The starting design is a 74-residue helical minibinder, modelled with its third and fourth helices lying against a helical face of its target, a co-chaperone DjlA N-terminal domain-containing protein from a Flavobacteriales bacterium. Nothing here is measured in a laboratory: both the structures and the outcomes are computed predictions.

Target sequence: MNDQKEDVYAALGHLFYSIAASDGNVAPAEAAKLKALVKAEWMPLEPSRDAVGTDLAYYIEIGFDHAHSSELGPEQAFDRFSTAFHDAPAAFDASTRHMVLRTAKAVANAFAGKSKAEQKVIDRLEKLFA

Starting design: MSEVERLFEEYEGKFPDQIRRAREVLEELRRGKIEAFEAEDRLSEIVQEMMREDADEAIKLLKALYREVERLSQ

On the binder's third helix, E40 and D41 form salt bridges with target R102, S44 hydrogen-bonds to target E41, and M51 rests on target L37, A110 and F111. On its fourth, A55, I59, L62, K63 and Y66 follow the target from K33 to P44. All mutations are in the binder, and each variant is built on and compared with the best design so far.

Hypothetically, would Y66V make binding worse or better? Far worse, by prediction. The tyrosine lies against target A40, E41 and P44 and hydrogen-bonds to E41. Valine has neither that reach nor a hydroxyl, which may be why the variant cannot be placed reliably on the target. Y66 stays.

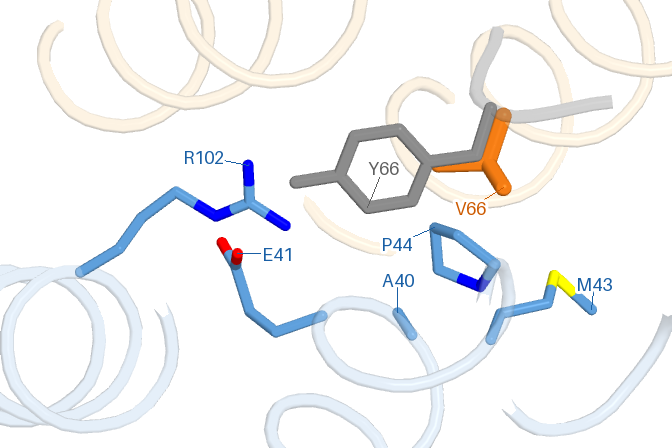
Y66V near target A40, E41 and P44, with the old side chain gray, the new one orange and target residues blue. Throughout, dashed lines are the polar contacts of just the one model drawn; the discussion ignores those that don't recur across predictions.

Could S44E with M51K boost binding? No, the prediction is a steep drop, and both are discarded. No dependable complex emerges. Glutamate would put a negative charge beside target E41, the serine's hydrogen-bond partner, while lysine would bring a charge onto the greasy patch of target L37, A110 and F111. Either could be responsible.

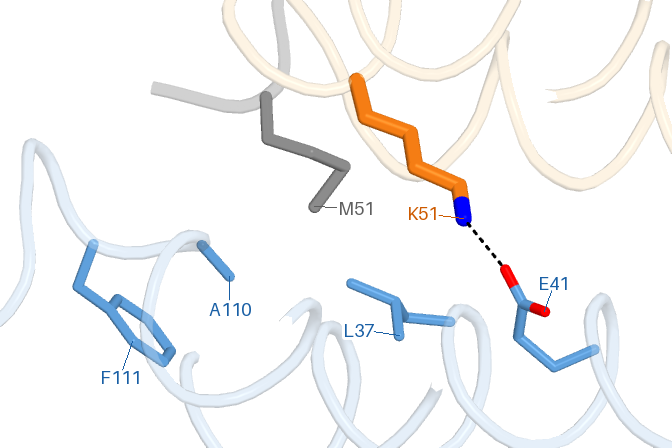
M51K beside target L37, A110 and F111.

Does F37Y rate as positive, negative or null for predicted affinity? Null, most likely. The phenylalanine only grazes target S95 and R102, and the tyrosine only grazes R102, so the added hydroxyl seems to have little to do. F37 is retained.

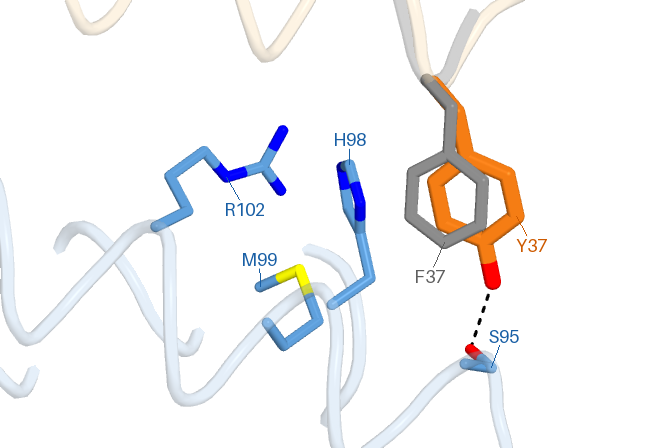
F37Y near target S95, H98 and R102.

Is A55S with L62R likely to strengthen binding? No, the pair is predicted to weaken it greatly and is dropped. Serine touches target K33 just as alanine does. Arginine keeps the leucine's contact with target E41 and adds a salt bridge to it, but also comes close to the positive target R102, while binder E40 loses contact with target P44. Repulsion or crowding may outweigh the new bridge, though the serine could contribute too.

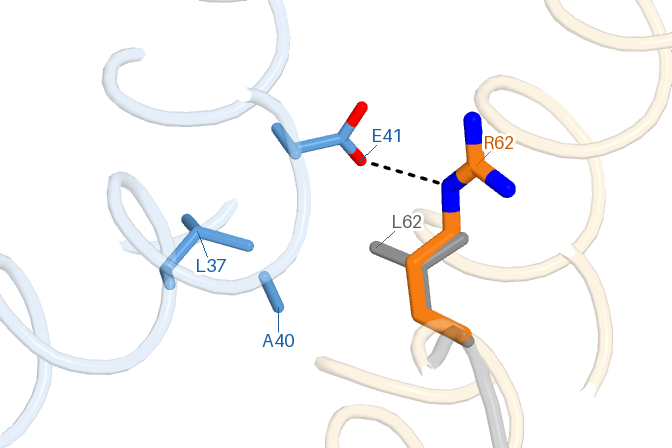
L62R beside target L37, A40 and E41.

Suppose A55I and Y66I were present. Would this be a poorer binder? Yes, a far poorer one in the prediction, so neither is kept. I55 adds target F111 to its K33 contact, and binder D56 gains a salt bridge with K33. I66, however, touches only target M43 and P44, giving up A40 and E41 along with the hydrogen bond. Given Y66V, losing the tyrosine is the likelier cause.

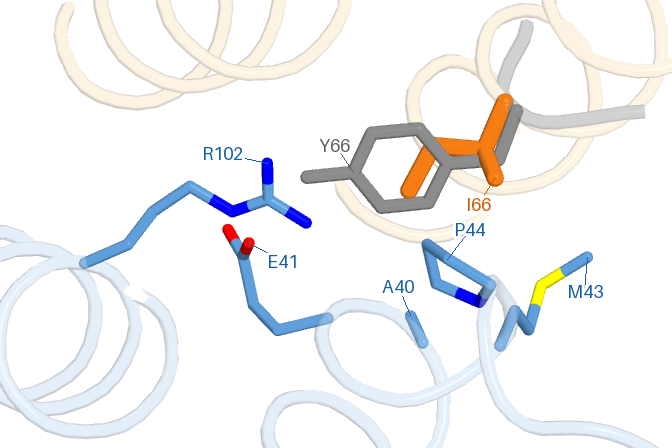
Y66I near target A40, E41, M43 and P44.

Would L62N make binding worse or better? Much worse, as modelled, with no trustworthy placement on the target. Leucine packs against target E41, and the shorter, polar asparagine probably cannot supply the same nonpolar fit, even beside a charged residue. L62 stays.

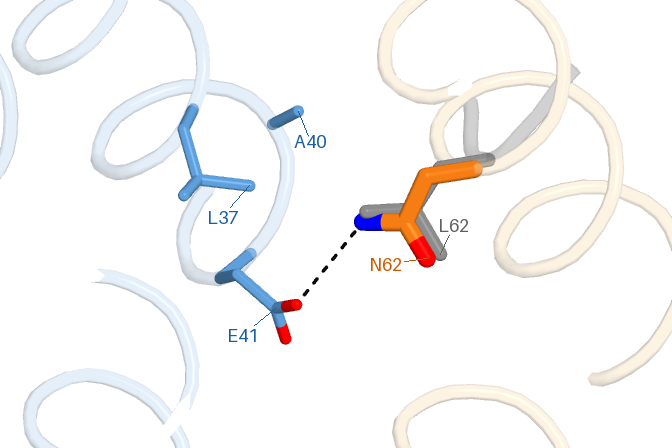
L62N beside target L37, A40 and E41.

Could D41E with Q48F boost affinity? No, predicted affinity falls sharply, and both are left behind. Binder D41 hydrogen-bonds to target H98 and pairs with R102, while binder Q48 lies on target A106 and N109 and hydrogen-bonds to the latter. A longer acid may misalign the first set of bonds, and phenylalanine cannot make the second. With no credible complex to inspect, the blame cannot be divided.

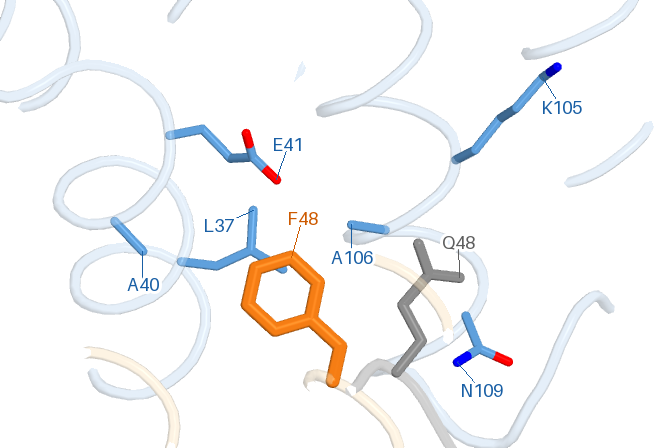
Q48F near target K105, A106 and N109.

How does L62F rate for affinity: positive, negative or null? Strongly negative, the prediction says. The ring keeps target E41 and adds A40, but binder K63 loses its own contact with A40. Since arginine, asparagine and phenylalanine all appear in much poorer variants, the site seems to favor leucine's size and shape as well as its nonpolar character. L62 remains.

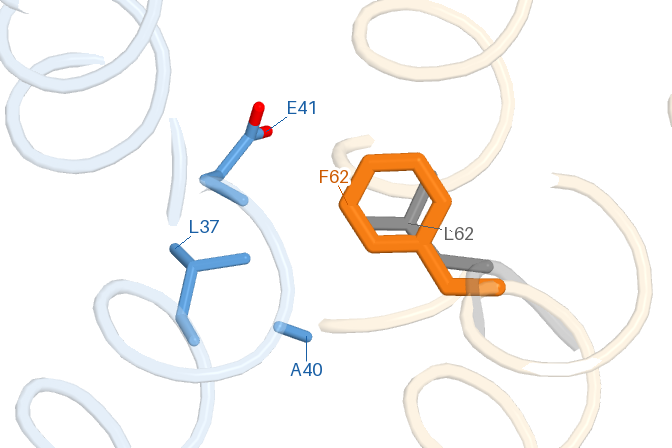
L62F next to target L37, A40 and E41.

Is R67K likely to strengthen binding? No, it is predicted to be about neutral. Arginine brushes target M43, and lysine settles against it more fully. Trading one long, positive side chain for another at the rim apparently matters little, and R67 is kept.

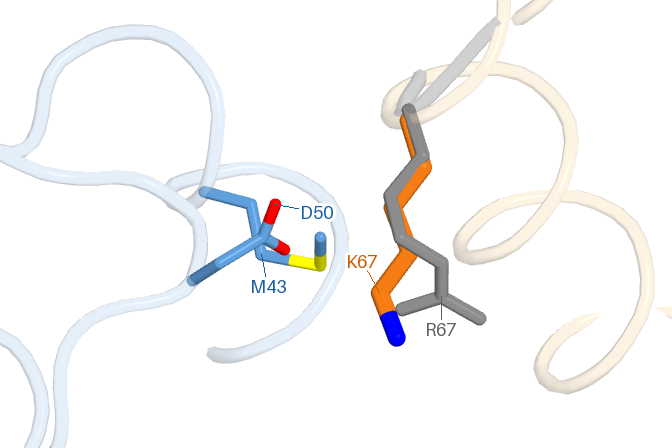
R67K near target M43 and D50.

Suppose the binder carried S44D and R52S. Would it bind more poorly? Yes, far more poorly by prediction, and neither is adopted. The complex becomes too uncertain to read. Binder R52 only skims target N109, A110 and G113, so suspicion falls on replacing the hydrogen-bonding serine with an acid beside target E41. That echoes S44E, though neither acid is tested alone.

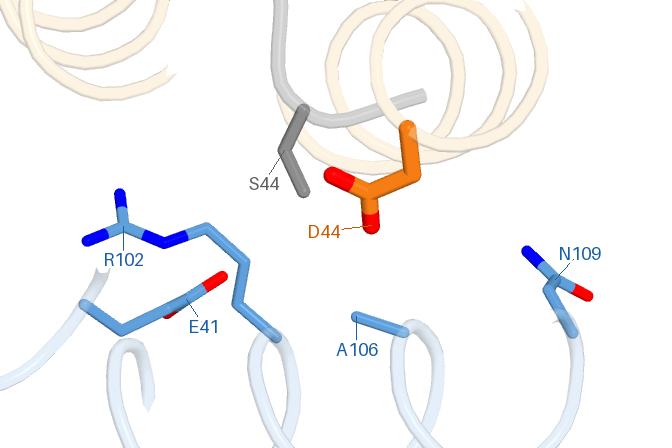
S44D near target E41 and R102.

Hypothetically, would F37Y with Y66H make binding worse or better? Worse, in the prediction, though less severely than the earlier variants lacking Y66. Y37 again just grazes target R102 and is neutral alone, which points to the histidine. H66 touches target M43 and P44 and hydrogen-bonds to the backbone of A40, perhaps partly making up for the lost bond to target E41. The starting design remains the best design so far.

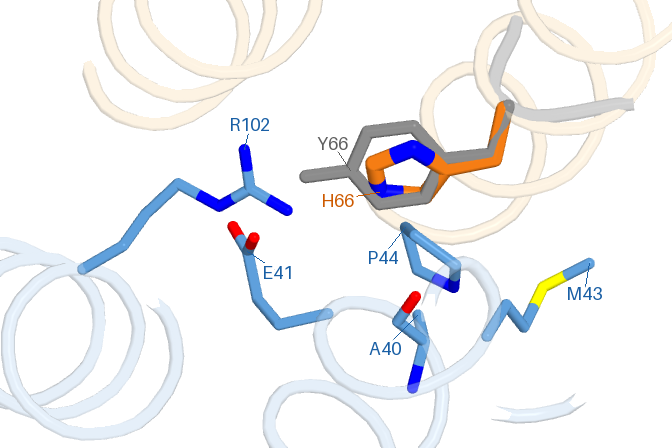
Y66H near target A40, E41, M43 and P44.

Could M51F with E70R boost binding? Yes, the pair is predicted to improve it, and this becomes the best design so far. F51 keeps the methionine's contacts with target L37 and A110 and trades F111 for K33. Where E70 has no lasting contact, R70 hydrogen-bonds to the backbone of target M43, and binder L62 also gains target A40. The ring plausibly suits the nonpolar patch and the arginine extends the interface, but their shares cannot be separated.

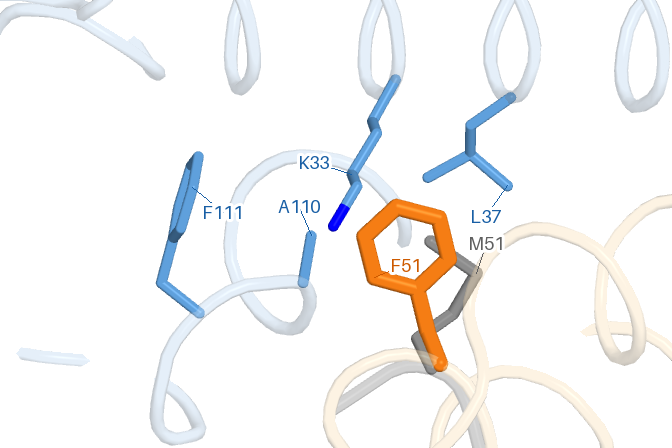
M51F among target K33, L37, A110 and F111.

Does F51Y with Y66I rate as positive, negative or null? Very negative for predicted affinity, with no convincing bound arrangement, so F51 and Y66 stay. Removing Y66 again sacrifices its packing and its hydrogen bond to target E41, which could suffice. A hydroxyl near target L37 and A110 might also be costly, but this pair cannot show that.

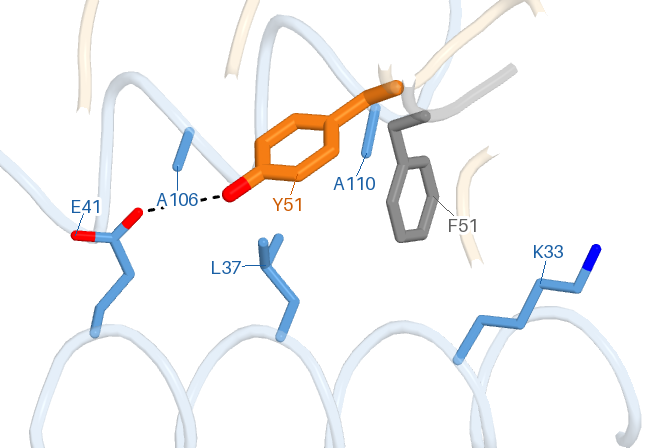
F51Y near target K33, L37 and A110.

Is F37I likely to strengthen binding? Yes, predicted binding improves, and I37 joins the best design so far. By now F37 packs against target H98 and has a backbone hydrogen bond with R102. Isoleucine keeps both, while binder R52 loses contact with target F111. These contacts do not explain the gain.

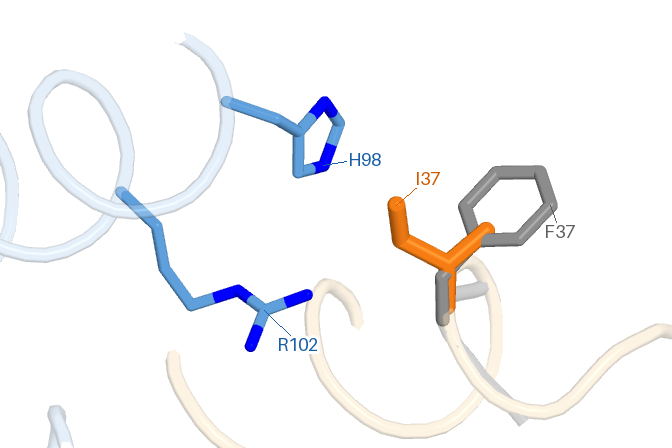
F37I beside target H98 and R102.

Suppose Q18E and E40R were introduced. Would the result be a poorer binder? Yes, much poorer as computed, without a reliable docked structure, and both are rejected. Binder Q18, on the second helix, has no consistent target contact. Binder E40 rests on target P44 and pairs with R102, so the charge reversal, which would turn attraction into repulsion, is the likelier cause.

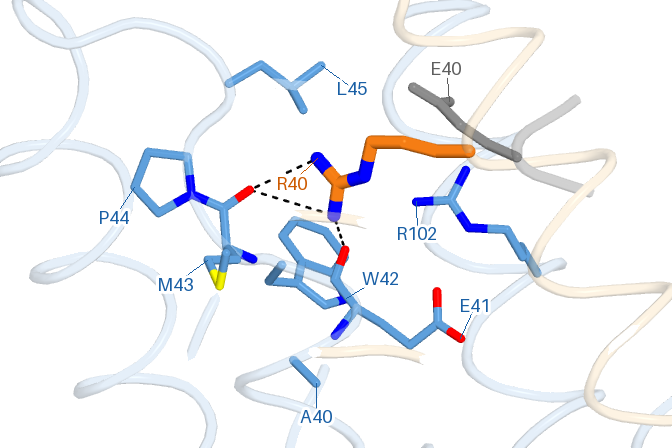
E40R near target P44 and R102.

Would R52Q with A55L make binding worse or better? Better, by prediction, and both are kept. Q52 exchanges the arginine's contact with target A110 for a hydrogen bond to the backbone of N109. L55 reaches beyond target K33 to A110 and F111, plausibly covering nonpolar surface that alanine leaves open. Binder F51 shifts off target K33 and gains A106 and N109, and binder E45 forms a salt bridge with target K105. Meanwhile, binder I37 loses its backbone bond with target R102, and binder D41 its packing on target H98. Neither mutation can be credited alone.

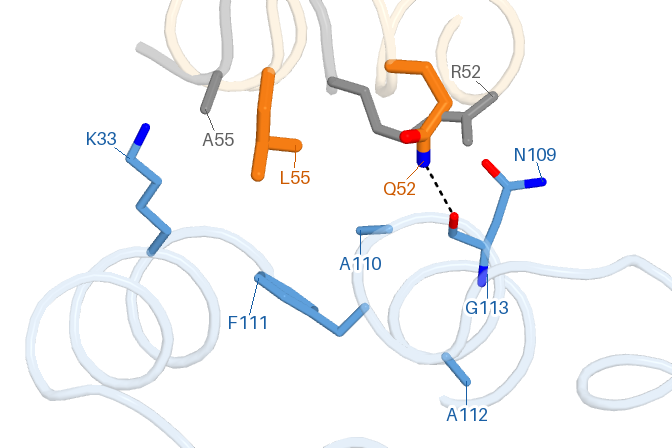
R52Q and A55L near target K33, N109, A110 and F111.

This variant is the best overall. It carries F37I, M51F, R52Q, A55L and E70R, has a confidently modelled interface, and is predicted to bind far better than the starting design.

Final design: MSEVERLFEEYEGKFPDQIRRAREVLEELRRGKIEAIEAEDRLSEIVQEMFQEDLDEAIKLLKALYREVRRLSQ

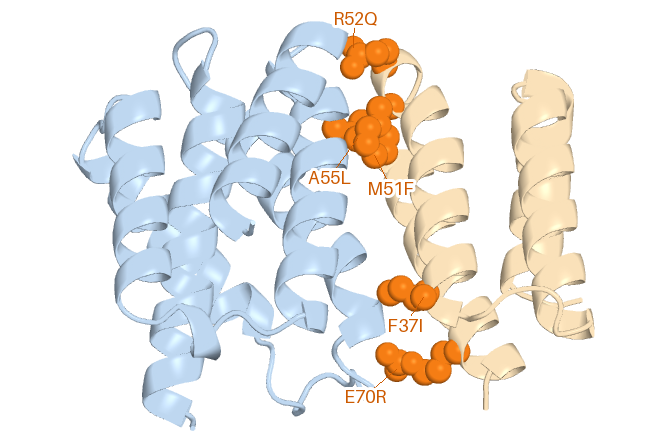
The final complex, with the target pale blue, the binder pale orange and the side chains that differ from the start as orange spheres.

The predictions favor a binder that covers the patch around target L37, A110 and F111 with nonpolar side chains, here F51, L55 and I59. Along target A40 to P44, they favor leucine at binder position 62 and tyrosine at 66, which both packs and hydrogen-bonds to target E41. Acids at binder positions 40 and 41 complement target R102, with a small serine at 44 and glutamine at 48 nearby. Around the edges, the best design uses binder I37 against target H98, binder E45 and D56 opposite target K105 and K33, and binder Q52 and R70 to bond with the target's backbone.

The clearest predicted changes to avoid are replacing Y66 or L62. Variants with several mutations also caution, less conclusively, against an acid at binder position 44, a positive charge at 40 or 51, and disturbing D41 and Q48 together.